Redesigning a minibinder against the lactonase AiiA

The target was the bacterial N-acyl homoserine lactonase AiiA: MAEQRIRVGEIEIVSLTDTAGPFFTYSGAYPATPRETWEPFRAQHPECFAGEDGVFTRVGCFLVRAGDRTMLVDTGIGPGPVALFGHSRGQLMDELARWGTAPEDIQLVFLTHLHPDHVGWNLTEGKPSFPNARYIASQTDWEVFHSPEVKAAMEALVPSCIERDVTPLAELGVLDLIDGETDILPGVRAFPTPGHTTGHMSLHVVSGGQQALILGDVFHHPAQVQVNEICIAFDMDPQAAIQTRRRIVEWAAAEGMPLAGCHLLPHGLGRIARRDGTVAWEVL

The starting binder had 64 residues: MKKVTKKADIGMRPLIAKVLVMFPDDSDEEKEAKMRKSLSKHLKRFGYSDEDAENIIDKALSAL

In silico complex, binder last:
Amino acid sequence: MAEQRIRVGEIEIVSLTDTAGPFFTYSGAYPATPRETWEPFRAQHPECFAGEDGVFTRVGCFLVRAGDRTMLVDTGIGPGPVALFGHSRGQLMDELARWGTAPEDIQLVFLTHLHPDHVGWNLTEGKPSFPNARYIASQTDWEVFHSPEVKAAMEALVPSCIERDVTPLAELGVLDLIDGETDILPGVRAFPTPGHTTGHMSLHVVSGGQQALILGDVFHHPAQVQVNEICIAFDMDPQAAIQTRRRIVEWAAAEGMPLAGCHLLPHGLGRIARRDGTVAWEVL
Amino acid sequence: MKKVTKKADIGMRPLIAKVLVMFPDDSDEEKEAKMRKSLSKHLKRFGYSDEDAENIIDKALSAL
């Protein structure tokens, strides 16, 4: 049974799934990766495969409980339907309720980056979906996603996604923009993991001599742990994304620490383990 | 030949990705036609001439 929750000392990380399904093909999502590259991973990670060429895709969030503070990491696709994700509707609010968490209980929302599938529940009908929360995002990603060229492209991908789910956070007065390594909570520090987006940020969680990383989109598929050169079609800077994966693999394998990846299956909780002279993603 | 700016290049990537992921059953020719239409509209909106846009698109699509 795959773990849906982990503890890092006094800090708890709970996996939430907003939507999941066979939304893409391997050839469409990973167009630079030869099809034979995937064959060893069918036996290792059958959960990632839907038929011959389908890639089973999860859009997840993480709930972080640290003492009396509750933080949400990313906000999924929103109430939908979202055509890019099989016309699915996000289940984040139901997931929170299953873990005894009302939207009002969330004091912080940390956005790893500003792609549409990480911001979708930020607002509901123009008001914060998490009414008592401060929202935290990268200054760099804010600037990139508000540049006219990038904003236009994102909104062609998912209609109105920046204008509806991102831009209003600033004028509502609920947004804190960060730059570089930043303490978010006691035991939780944001750090740059650029490539997938220019301002992409991950979280380093440290408590009681234990540690974990909440990665965002450093990895989209467990094969990328072993073959760091595999790039999803949505990467803004594929070479930087590859370098970021290499650094995370080296660090996480050396420390043996748990990792949380919002697109990894079944719940995105795992570690990087040494296997047969290489490394592999190991589901917790 | 006018080089694409970094922000325009970043903006082209999701437009290409959209075609690849949303039309997986299209032929390569059908996908390329959709990509060219979308990318041309995008580049011309941001000040590229028809000739410069076509050259930029040719380079981007040859890398696929």

The site combined a largely helical stretch of the target, from V144 to L157, with loop residues such as F24, L84, A233, F234 and M236. The binder's first helix lay across this mostly nonpolar surface, while its second helix met the target around P148, E149 and A152. Every structure and outcome here came from computation, not from experiment.

The first variant, A17S, was predicted to be very harmful relative to the starting design, our first incumbent. Binder A17, in the first helix, had rested against target A233 and F234, and with serine no reliable binding pose emerged. Serine is scarcely larger, so the likely cost was placing a hydroxyl in a nonpolar spot.

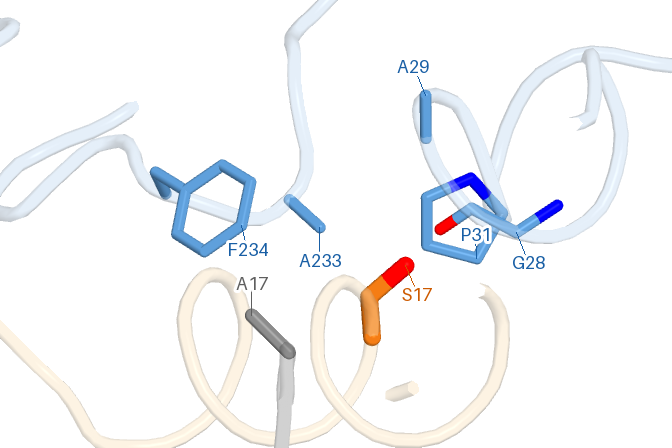
A17S overlaid on the earlier pose near target A233 and F234, with the old side chain gray, the new one orange and target residues blue. Here and below, any dashes link polar atoms that lie close in one sampled model; only those that persist from model to model count as bonds in the text.

With H42F, computed binding went up sharply, and this variant became the incumbent. In the binder's second helix, histidine and phenylalanine both lay against target E149, so the contacts alone did not explain the gain. A more hydrophobic side chain may have suited the aliphatic part of that glutamate, or steadied the binder's own fold.

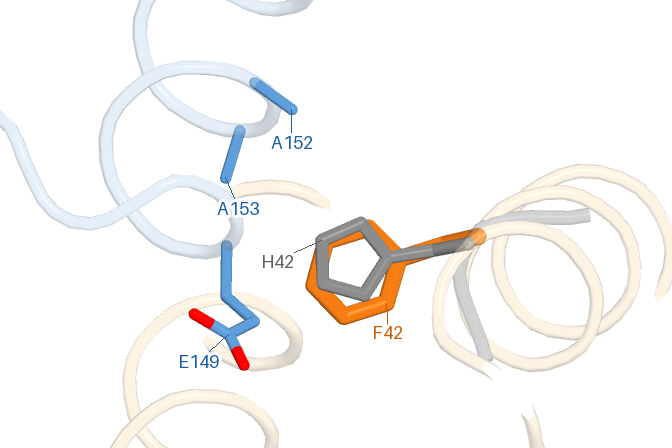
H42F beside target E149, A152 and A153.

Next came R45A, which sent computed binding far down. Binder R45, also in the second helix, had only grazed target A152, yet without it the complex could not be placed with confidence. So slight a contact did not account for the loss.

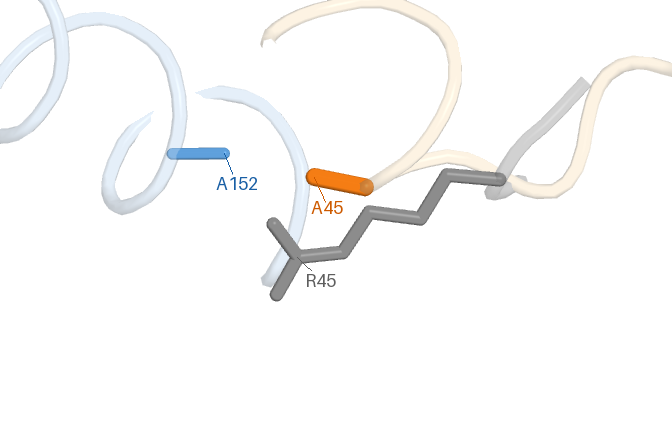
R45A beside target A152.

R45S, at the same position, was also predicted to be strongly harmful. The light touch on target A152 again gave way to an uncertain pose. Since neither small residue replaced arginine, its length or positive charge may have mattered, perhaps within the binder itself. R45 stayed.

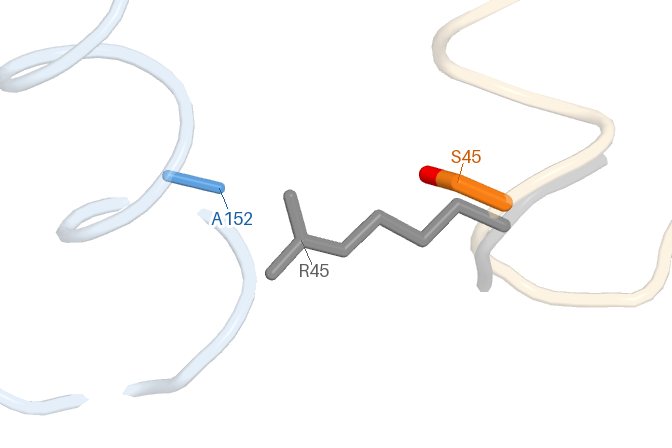
R45S overlaid on the earlier pose near target A152.

A17E returned to the first helix, and computed binding fell steeply. Where alanine had fitted against target A233 and F234, glutamate left no dependable arrangement. Together with the serine result, this suggested a snug site intolerant of polar groups, although no larger nonpolar residue was tried.

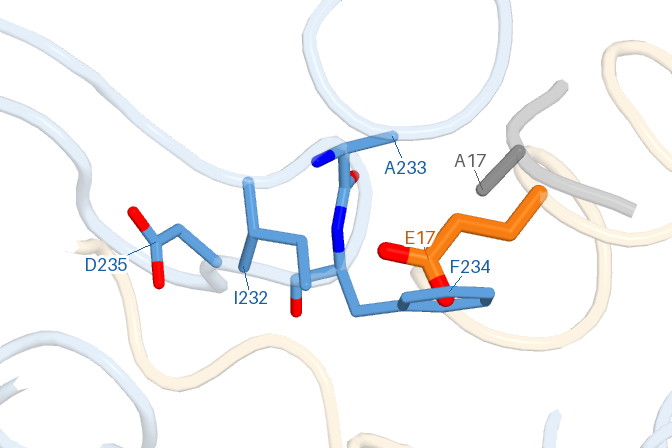
A17E overlaid on the earlier pose near target I232, A233, F234 and D235.

L15I was predicted to be harmless, but no improvement, so the incumbent kept leucine. Both side chains reached target A153 from the first helix. That small nonpolar contact apparently accepted either branching pattern.

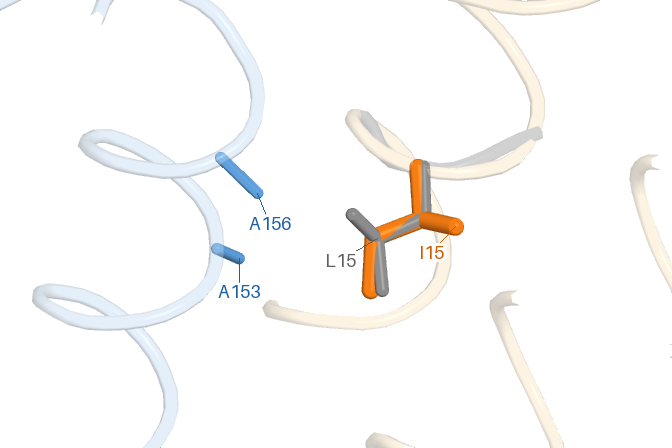
L15I beside target A153 and A156.

V4K lowered computed binding by a wide margin. Binder position 4 sat in a loop, where neither valine nor lysine made lasting contact with the target, but the binder's pose shifted. The effect was presumably indirect, perhaps through the added charge or disturbed packing within the binder.

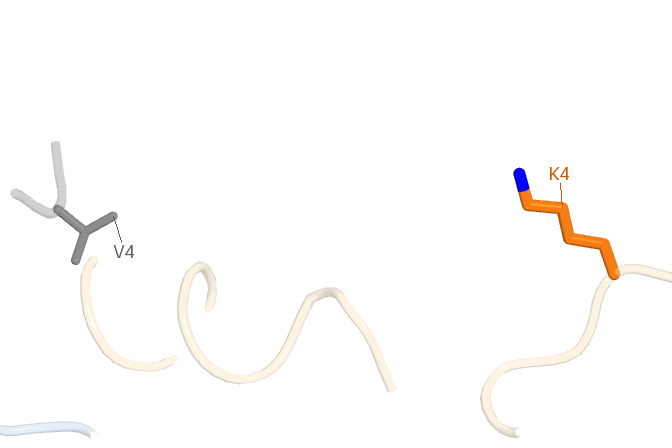
V4K, with the old binder overlaid on the new pose and no target residue close enough to draw.

P14I was predicted to be helpful, and it joined H42F in the incumbent. In the first helix, proline had touched only target M154, whereas isoleucine reached A153, M154 and L157. Elsewhere, binder K7 gained packing against target V150 and binder K18 against target A156, while binder R13 lost its hydrogen bond to the backbone of target M236. Fuller coverage of the hydrophobic patch plausibly outweighed that loss, and removing a proline may also have regularized the helix.

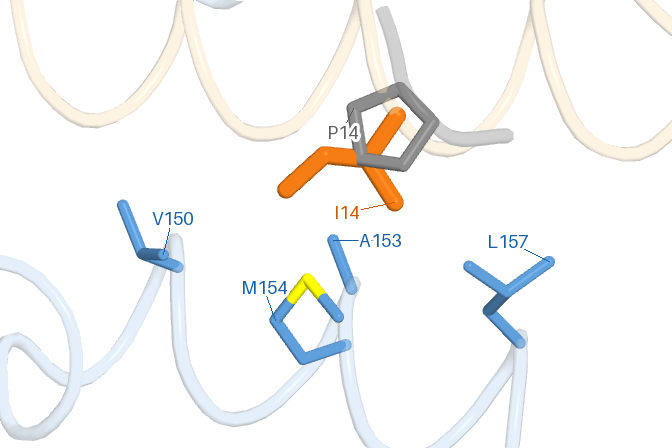
P14I among target V150, A153, M154 and L157.

Changing that residue again, with I14E, drove computed binding far below the incumbent's. The packing against target A153, M154 and L157 gave way to a complex with no trustworthy pose. Burying a carboxylate among those nonpolar side chains was probably too costly, which fitted the idea that isoleucine had offered more than the removal of proline.

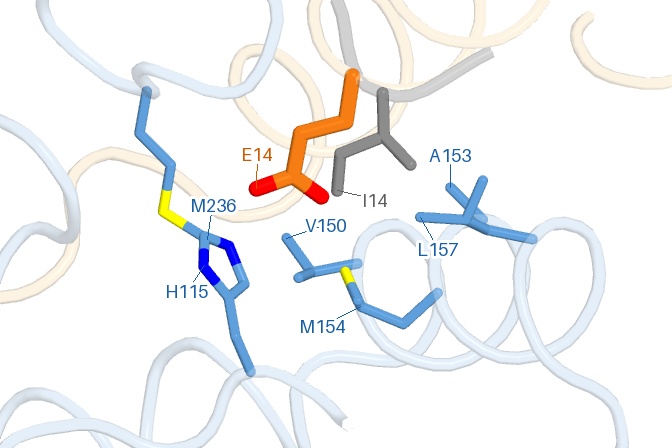
I14E overlaid on the earlier pose near target A153, M154, L157 and M236.

F46W left computed binding about level. In the second helix, binder F46 had covered target P148, E149 and A152, and tryptophan kept P148 and E149 but not A152. Either aromatic ring seemed adequate here, and phenylalanine was retained.

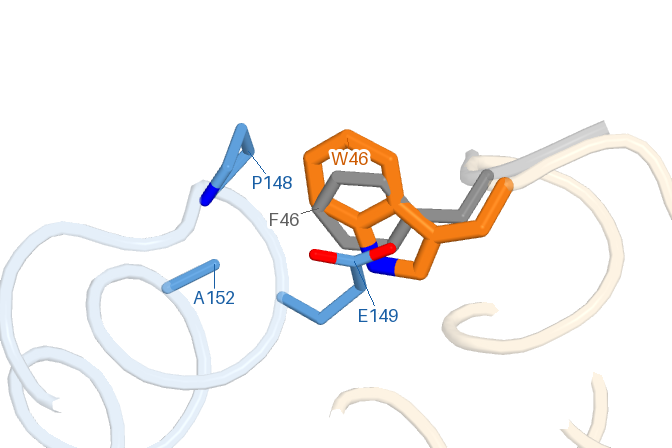
F46W beside target P148, E149 and A152.

F42L was predicted to be harmless. Phenylalanine had pressed against target E149, while leucine only brushed E149 and A152. Because a looser contact served about as well, the earlier gain over histidine probably owed more to hydrophobic character than to a particular ring contact. The incumbent kept F42.

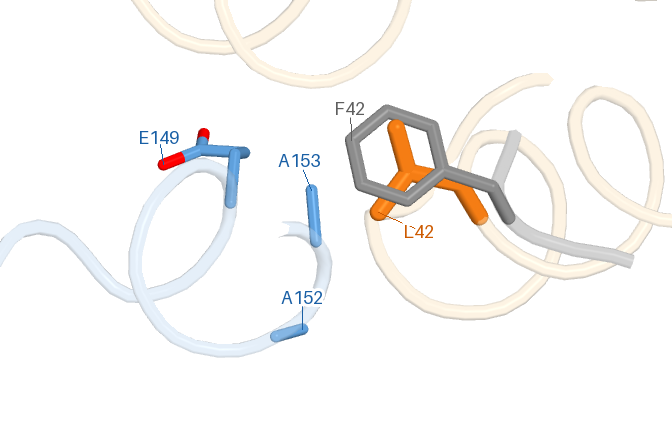
F42L beside target E149, A152 and A153.

With I10L, computed binding was essentially unchanged. Both isomers sat against target V150 and M236 from the first helix, although binder K7 lost its contact with V150 in the variant. Nonpolar bulk seemed to matter more than exact shape, and I10 remained.

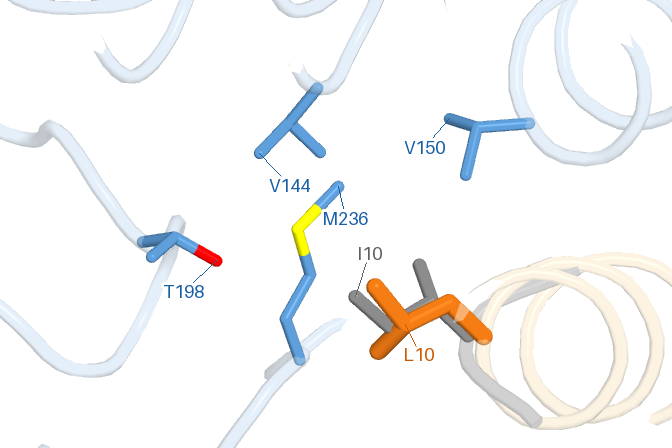
I10L among target V144, V150, T198 and M236.

P24M was predicted to do great harm. Binder P24, in the loop after the first helix, had leaned on target T25, and with methionine the docking became uncertain. Proline restricts the backbone, so it may have held the loop in a useful shape, or the longer methionine may simply not have fitted.

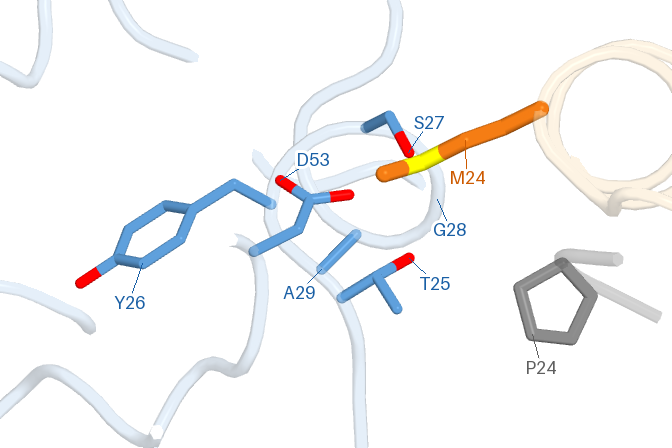
P24M overlaid on the earlier pose near target T25, Y26, S27 and G28.

K7M made little difference to computed binding, and lysine stayed. From the first helix, both residues contacted target V144, S147, E149 and V150. This suggested that lysine contributed mainly through its long hydrocarbon stem, which methionine could mimic without the charge.

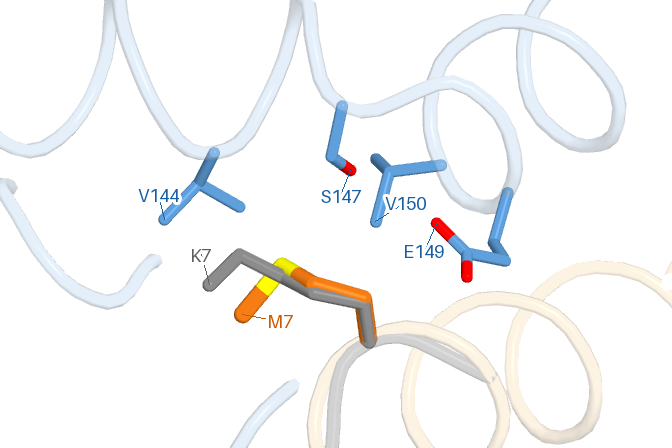
K7M beside target V144, S147, E149 and V150.

The best design overall was H42F/P14I, with predicted binding far above the start and a confidently modelled interface: MKKVTKKADIGMRILIAKVLVMFPDDSDEEKEAKMRKSLSKFLKRFGYSDEDAENIIDKALSAL

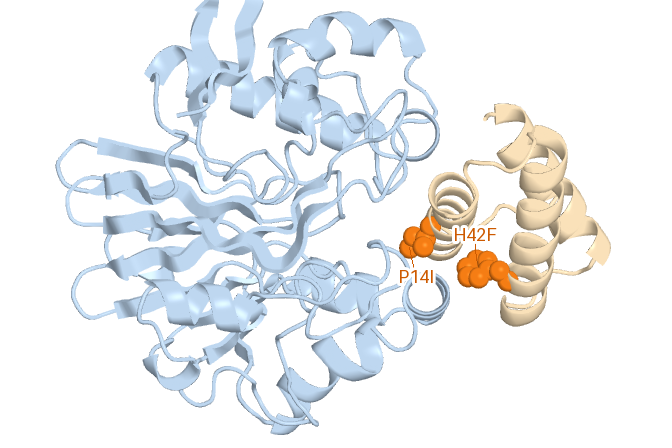
The final complex, with the target pale blue, the binder pale orange and the side chains changed by H42F/P14I as orange spheres.

The predictions favored a binder whose first helix presented a mostly hydrophobic face to AiiA. That meant isoleucine or leucine at position 10 against target V150 and M236, isoleucine at 14 against target A153, M154 and L157, leucine or isoleucine at 15, and alanine at 17 against target A233 and F234. Position 7 accepted a long side chain, charged or not. Binder R13, L20, V21 and M22 added packing, and K18 hydrogen-bonded to the backbone of target A156, though none of these was varied. On the second helix, near target E149, the predictions favored phenylalanine or leucine at 42 and accepted either aromatic residue tried at 46.

They disfavored polar side chains at binder position 17 and a negative charge at 14. They also favored keeping binder V4, P24 and R45, where the replacements tried were very costly even though those residues made little or no contact with the target.